# Interface replacements in a minibinder against a DUF1064 domain-containing protein

Target, a DUF1064 domain-containing protein from Pseudomonadota: MKAGKQNKTEAAYEDSVLKPAMQAGEILWYRFEGVKLRLADNTFYTPDYAVMRADGAIEVHEVKGHWMDDARVKIKVAAEQYPFRFIAVKPLPKKRGGGWETEVFS

Starting minibinder, 71 residues: DSLMTKLQNLAEIFANLINDMKEYLGELEAKLGAGEDEELTKRQIAIFKRIIAASQKYYRATVAAMKKLAQ

Predicted complex (target, then binder):
Amino acid sequence: MKAGKQNKTEAAYEDSVLKPAMQAGEILWYRFEGVKLRLADNTFYTPDYAVMRADGAIEVHEVKGHWMDDARVKIKVAAEQYPFRFIAVKPLPKKRGGGWETEVFS
Amino acid sequence: DSLMTKLQNLAEIFANLINDMKEYLGELEAKLGAGEDEELTKRQIAIFKRIIAASQKYYRATVAAMKKLAQ
């Protein structure tokens, strides 16, 4: 479980990307910390967002302001074991055009 | 962790999602029957049915994989 709360960066991603995508019909559903994935005995990974796309495919979206070593390891391990598309998104500074940079794990 | 344990976790995730979405769908169908916000409620019903169908497809594939693994 991610310690603390939906942080400012996660809220910005939800408001600027996920909500508009759902309104446009590109995704059917999203949920903050909506799935808990078992990686090994007593080792779990709860991604920031579980997302279901319009075609029914499930994706995991990790919102990263700053990478933690254990988070990258967990997403890589999960991507090898689960049939979901795993992506990390990182905010770009406004002086560099804003928006989000995407990294795909698989 | 074993592949069987991971498949069991997946099956549980999808079963719970299916059950939750079916409960919400029932509430929406009752709302529609009462005539409340008809157009919005119809759109929500269609979305929840698609979520349930996709989740059921995942669930069935997971169970099939578990059966194959157990052979």

The site combines nonpolar strand residues of the target (L28, W29, M52, I58), neighbouring loops (A54, D55, Y82, F84) and a polar region around R38 and Q81. Two binder helices lie against it. All structures and binding outcomes here are computed, not measured. Each mutant is made from and compared with the current lead, initially the starting design.

## Helix 2 and the target strands

The first mutant, I51V, shortens a binder side chain that rests against target L28, W29 and M52. The predicted consequence is preserved binding, and the starting design remains the lead. Valine keeps L28 and M52 but loses W29, apparently at little cost.

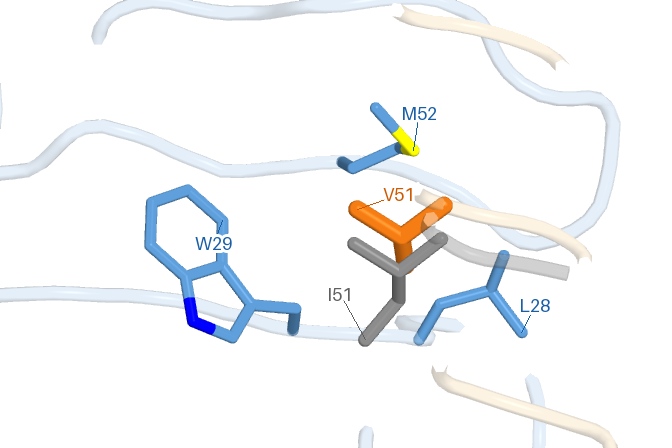
Binder I51V beside target L28, W29 and M52, with the old side chain gray, the new one orange and target residues blue. In every panel, a dashed line is a polar contact in that particular model; the description keeps to bonds found in a majority of the models.

K6R/I51F changes the same position along with binder K6, which packs against and hydrogen-bonds to target Q81 from helix 1. The model indicates impaired binding. The mutant has no reliable pose, and the two effects cannot be separated.

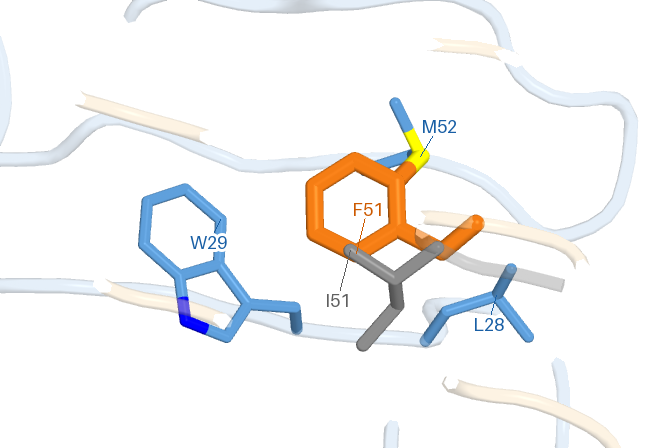
Binder I51F with target L28, W29 and M52.

I51L moves the branch point of the side chain facing target L28, W29 and M52. Under this replacement, predicted binding is worse. The pose is uncertain, but since leucine and isoleucine are isomers, shape probably matters here.

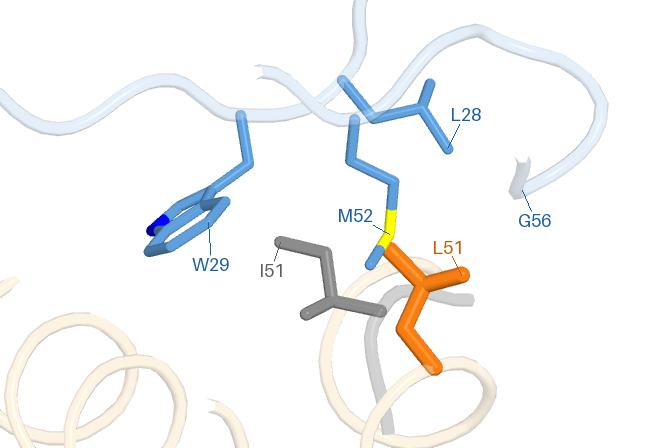
Binder I51L with target L28, W29, M52 and G56.

A54Y enlarges a helix 2 alanine that touches target M52 and G56. The prediction is a large improvement, and this mutant becomes the current lead. Tyrosine retains both contacts, reaches target L28 and D55, and hydrogen-bonds to the D55 backbone. Its ring probably covers surface that a methyl group leaves open. Elsewhere, binder D1 no longer lies near the like-charged target D41.

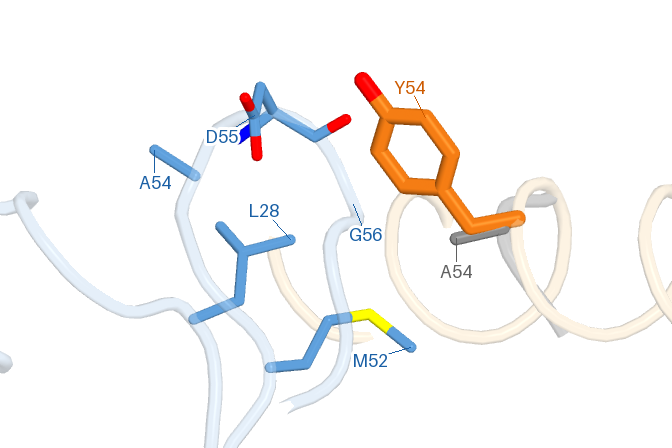
Binder A54Y with target L28, M52, D55 and G56.

Y58I, a turn further along, replaces a tyrosine that contacts target G56 and I58 and hydrogen-bonds to the G56 backbone. The computed result is much poorer binding. No dependable pose emerges; losing the ring, its hydroxyl or both may be responsible.

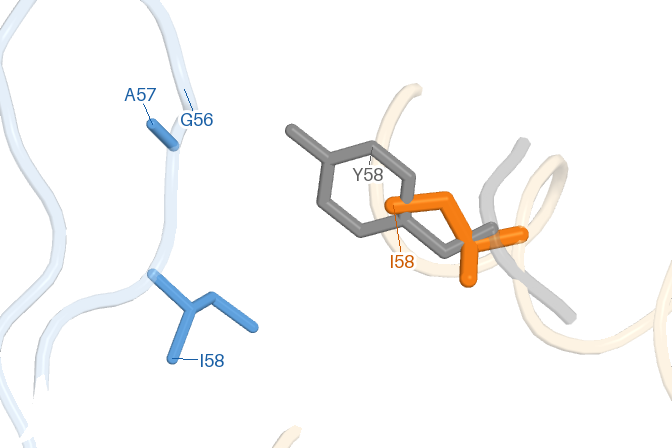
Binder Y58I with target G56, A57 and I58.

## The nonpolar surface beneath both helices

F14L/R50M alters both helices. Binder F14 lies against target I58 and F84, while binder R50 contacts target L28 and hydrogen-bonds to the backbone of target A54. The predicted consequence is greatly weakened binding. The leucine only grazes target I58, and the methionine scarcely reaches L28. Binder Y54 also loses its hydrogen bond, among other shifts. Either replacement could account for the decline.

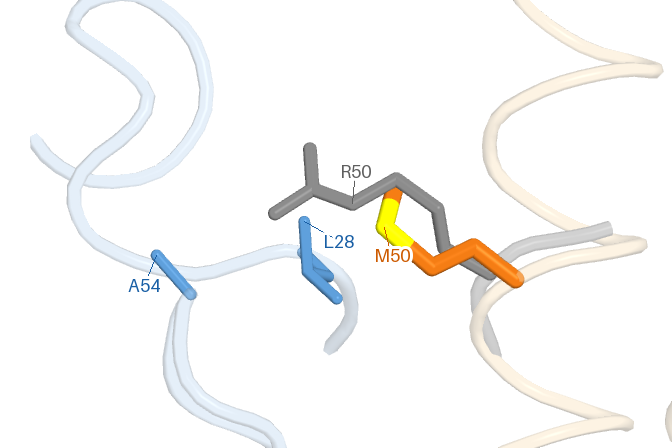
Binder R50M with target L28 and A54.

L17V shortens the helix 1 residue resting on target W29. The model indicates severely impaired binding. Valine makes only marginal contact with the indole, suggesting that leucine's reach is needed; valine is also less suited to a helix.

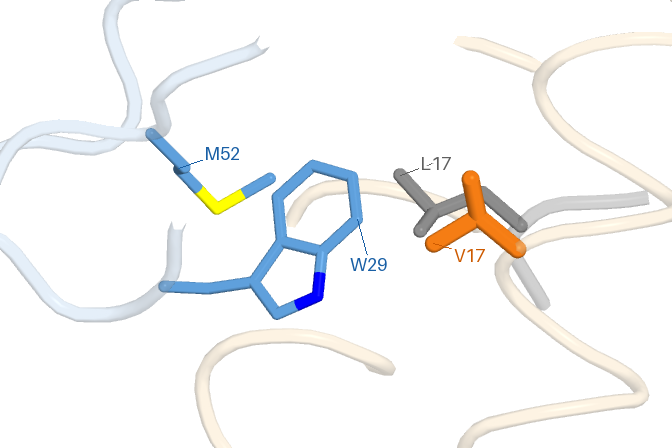
Binder L17V with target W29 and M52.

I47L reshapes a helix 2 side chain that contacts target L28. Under this replacement, binding is expected to be worse. Leucine still meets L28, so the contacts do not explain the difference.

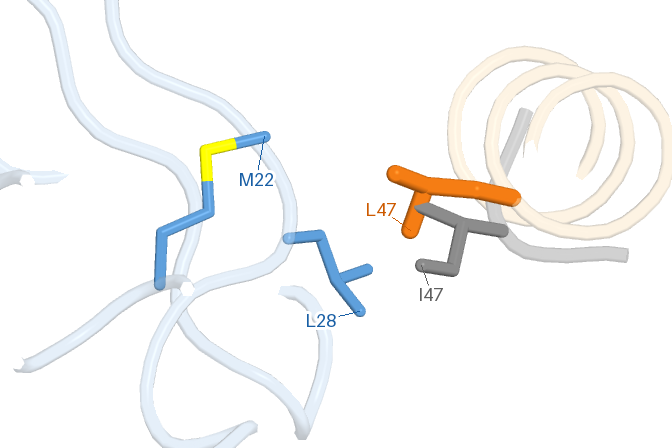
Binder I47L with target M22 and L28.

## Helix 2 and the turn around target D55

I51Y places a phenol ring where binder I51 meets target L28, W29 and M52. The prediction is a major setback. The binder cannot be placed reliably, plausibly because the ring is too bulky for a space that accepts isoleucine or valine.

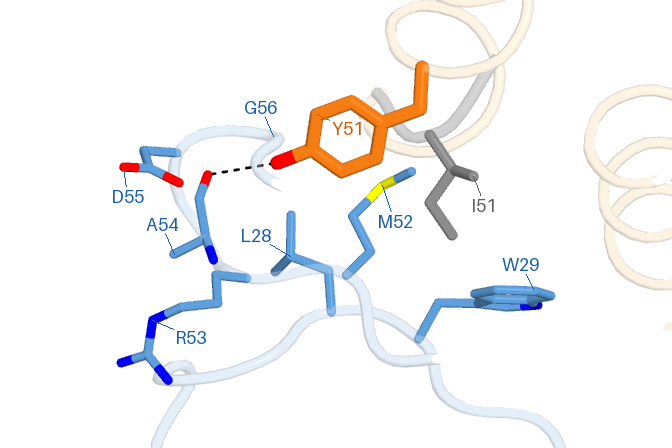
Binder I51Y with target L28, W29 and M52 through G56.

Y54H/Y58M replaces two binder tyrosines. Y54 covers target L28, M52, D55 and G56, Y58 covers target G56 and I58, and each hydrogen-bonds to the target backbone. The computed result is far poorer binding. Reduced aromatic packing is a possible cause, although there is no trustworthy pose and neither replacement is tested alone.

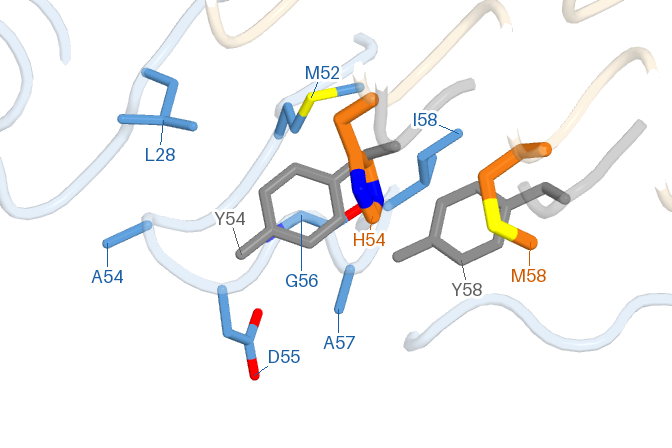
Binder Y54H/Y58M with target L28, M52, D55, G56 and I58.

Y54F removes only the hydroxyl from the tyrosine bonded to the backbone of target D55. The predicted consequence is essentially preserved binding, and the A54Y design remains the lead. Phenylalanine loses the hydrogen bond but keeps the same packing partners, which suggests that the ring supplies most of the benefit.

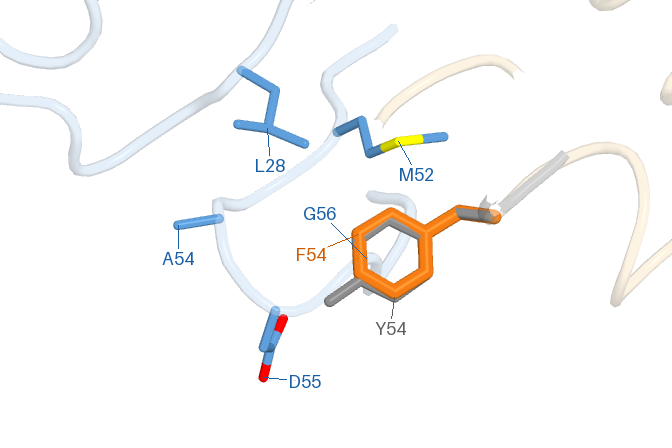
Binder Y54F with target L28, M52, D55 and G56.

I47Y/Y54S enlarges one binder residue touching target L28 and removes the ring spanning target L28, M52, D55 and G56. The model indicates strongly impaired binding. The pose is unresolved. Serine probably covers too little surface, as alanine does, but I47Y may also contribute.

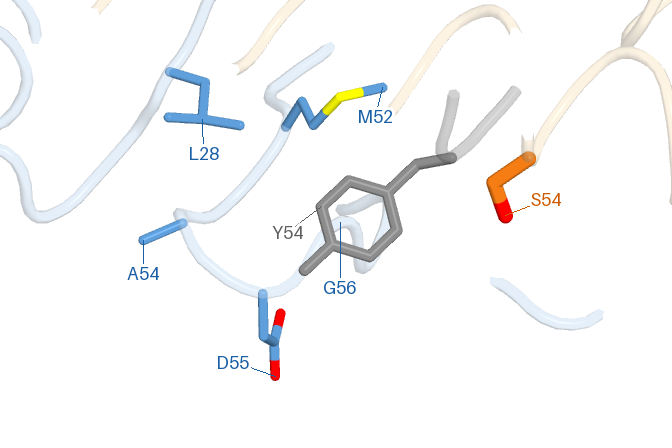
Binder Y54S with target L28, M52, D55 and G56.

## The N-terminus and the helical faces

D1Q neutralizes the binder's first side chain, which has no persistent target contact in the current lead. Under this replacement, predicted binding is better, and D1Q is carried forward with A54Y. Glutamine hydrogen-bonds to target Q81 and the L39 backbone and rests against A40. Binder N9 gains contact with target Y82, while binder K6 loses its packing against Q81. A longer, neutral amide probably suits this polar region near the acidic target D41.

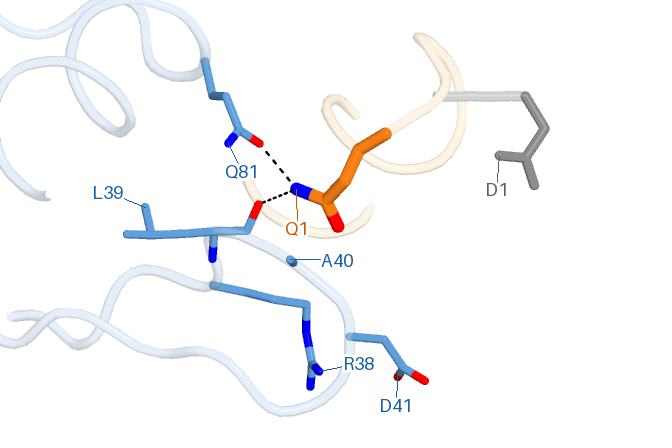
Binder D1Q with target L39, A40, D41 and Q81, the old binder superposed on the new pose.

I51W introduces the largest aromatic side chain at the contact with target L28, W29 and M52. The prediction is a severe setback. No credible pose results, consistent with limited room at this position.

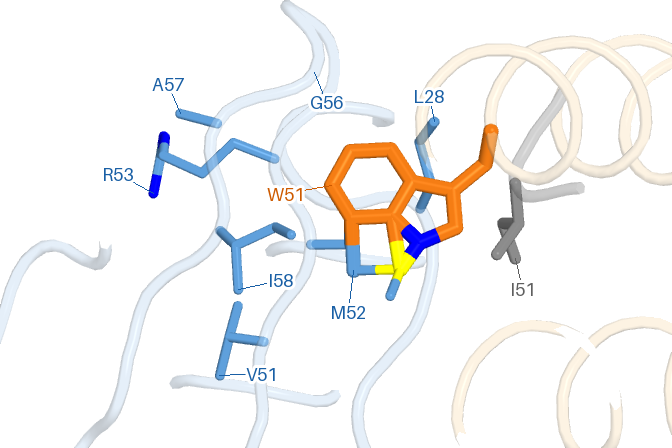
Binder I51W with target L28, M52, G56 and I58.

Q1Y replaces the glutamine that engages target L39, A40 and Q81. The computed result is poorer binding. Tyrosine lies against target L39 and A40 and hydrogen-bonds to the side chain and backbone of D41. These interactions apparently fail to compensate for the lost bonds to L39 and Q81.

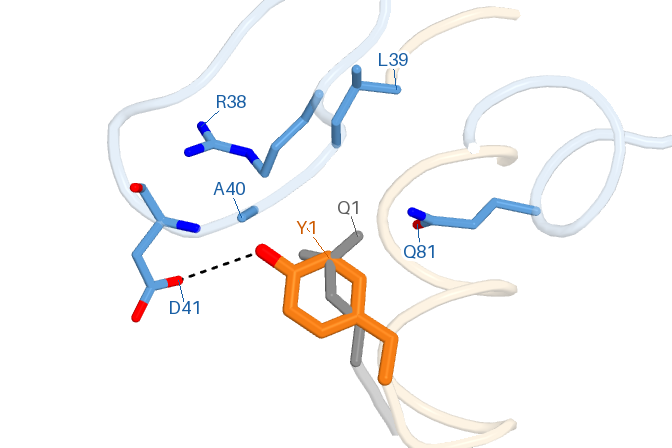
Binder Q1Y with target L39, A40, D41 and Q81.

N9H/R50K changes binder N9, which touches target R38 and Y82 from helix 1, and binder R50, which engages target L28 and the A54 backbone. The predicted consequence is weakened binding. Histidine keeps its neighbours and adds hydrogen bonds to the backbone of target K36 and R38. Lysine, however, loses the backbone bond and hardly meets L28, and binder I13 loses contact with target Y82 and F84. The losses seem to outweigh the gains, though neither replacement is isolated.

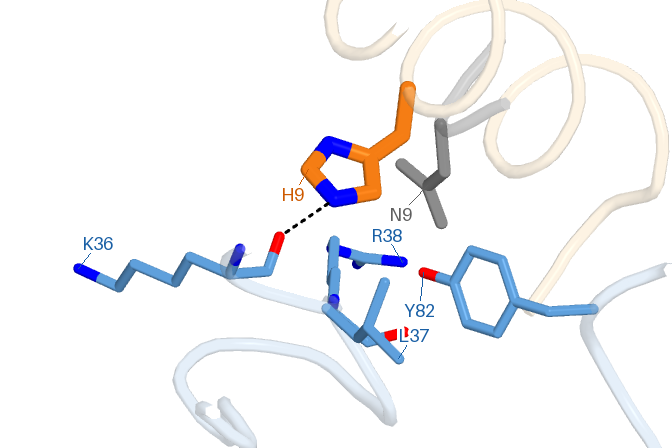
Binder N9H with target K36, R38 and Y82.

I13V/I51V trims two binder isoleucines: I13, facing target Y82 and F84 from helix 1, and I51, facing target L28, W29 and M52. Under this pair, predicted binding is better, and the mutant becomes the current lead. Binder V13 contacts target L37 and F84, and binder V51 retains the isoleucine's partners. Binder E12 gains a salt bridge to target R38, while binder K6 and F48 gain packing against target Q81 and W29, respectively. Binder Q1 loses its A40 contact and Q81 hydrogen bond, and Y54 loses its backbone bond. The smaller side chains may let the helices settle differently. I51V alone is neutral in the starting design, but that different background leaves the credit here unassigned.

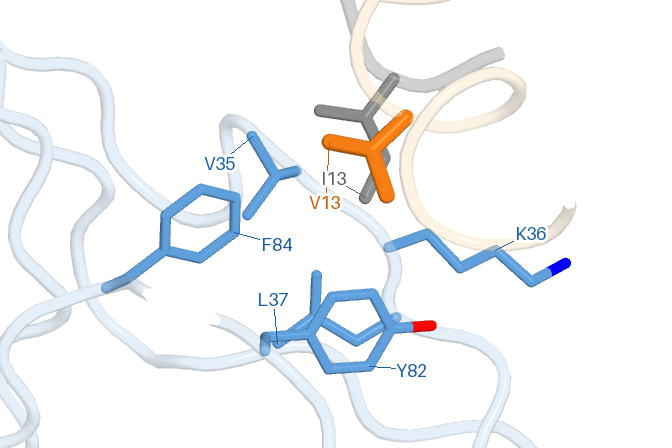
Binder I13V with target L37, Y82 and F84.

## The interface as a whole

The best design of the series is D1Q/I13V/I51V/A54Y. It has a confidently modelled interface and is predicted to bind far better than the starting design.

Final sequence: QSLMTKLQNLAEVFANLINDMKEYLGELEAKLGAGEDEELTKRQIAIFKRVIAYSQKYYRATVAAMKKLAQ

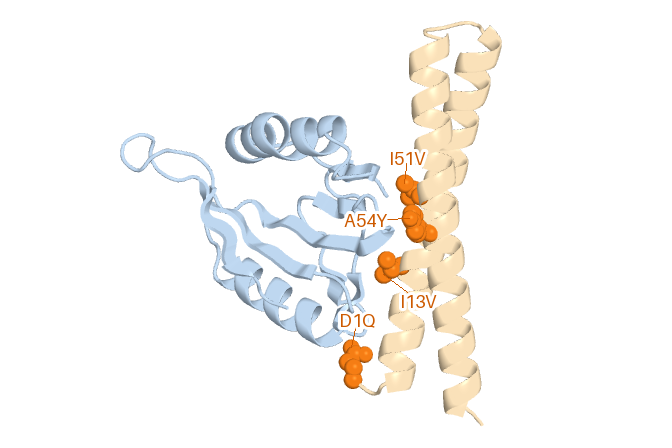
The final complex, with the target pale blue, the binder pale orange and side chains that differ from the start as orange spheres.

The predictions favor a closely fitted nonpolar face over target L28, W29, M52, I58 and F84. On binder helix 2, this means tyrosine or phenylalanine at 54, tyrosine at 58, isoleucine at 47 and a compact, β-branched valine or isoleucine at 51. On helix 1, it means leucine at 17 to reach target W29. Binder V13, F14 and R50 are also favored, although their evidence comes only from paired replacements. At the polar end of the site, glutamine is preferred to aspartate or tyrosine at binder position 1.

The predictions argue against aromatic residues or leucine at binder position 51, small residues at 54, and shortening the side chains at 17 and 58. Added hydrogen bonds do not by themselves ensure better predicted binding, which appears to depend more on matching each side chain's size and shape to the target surface.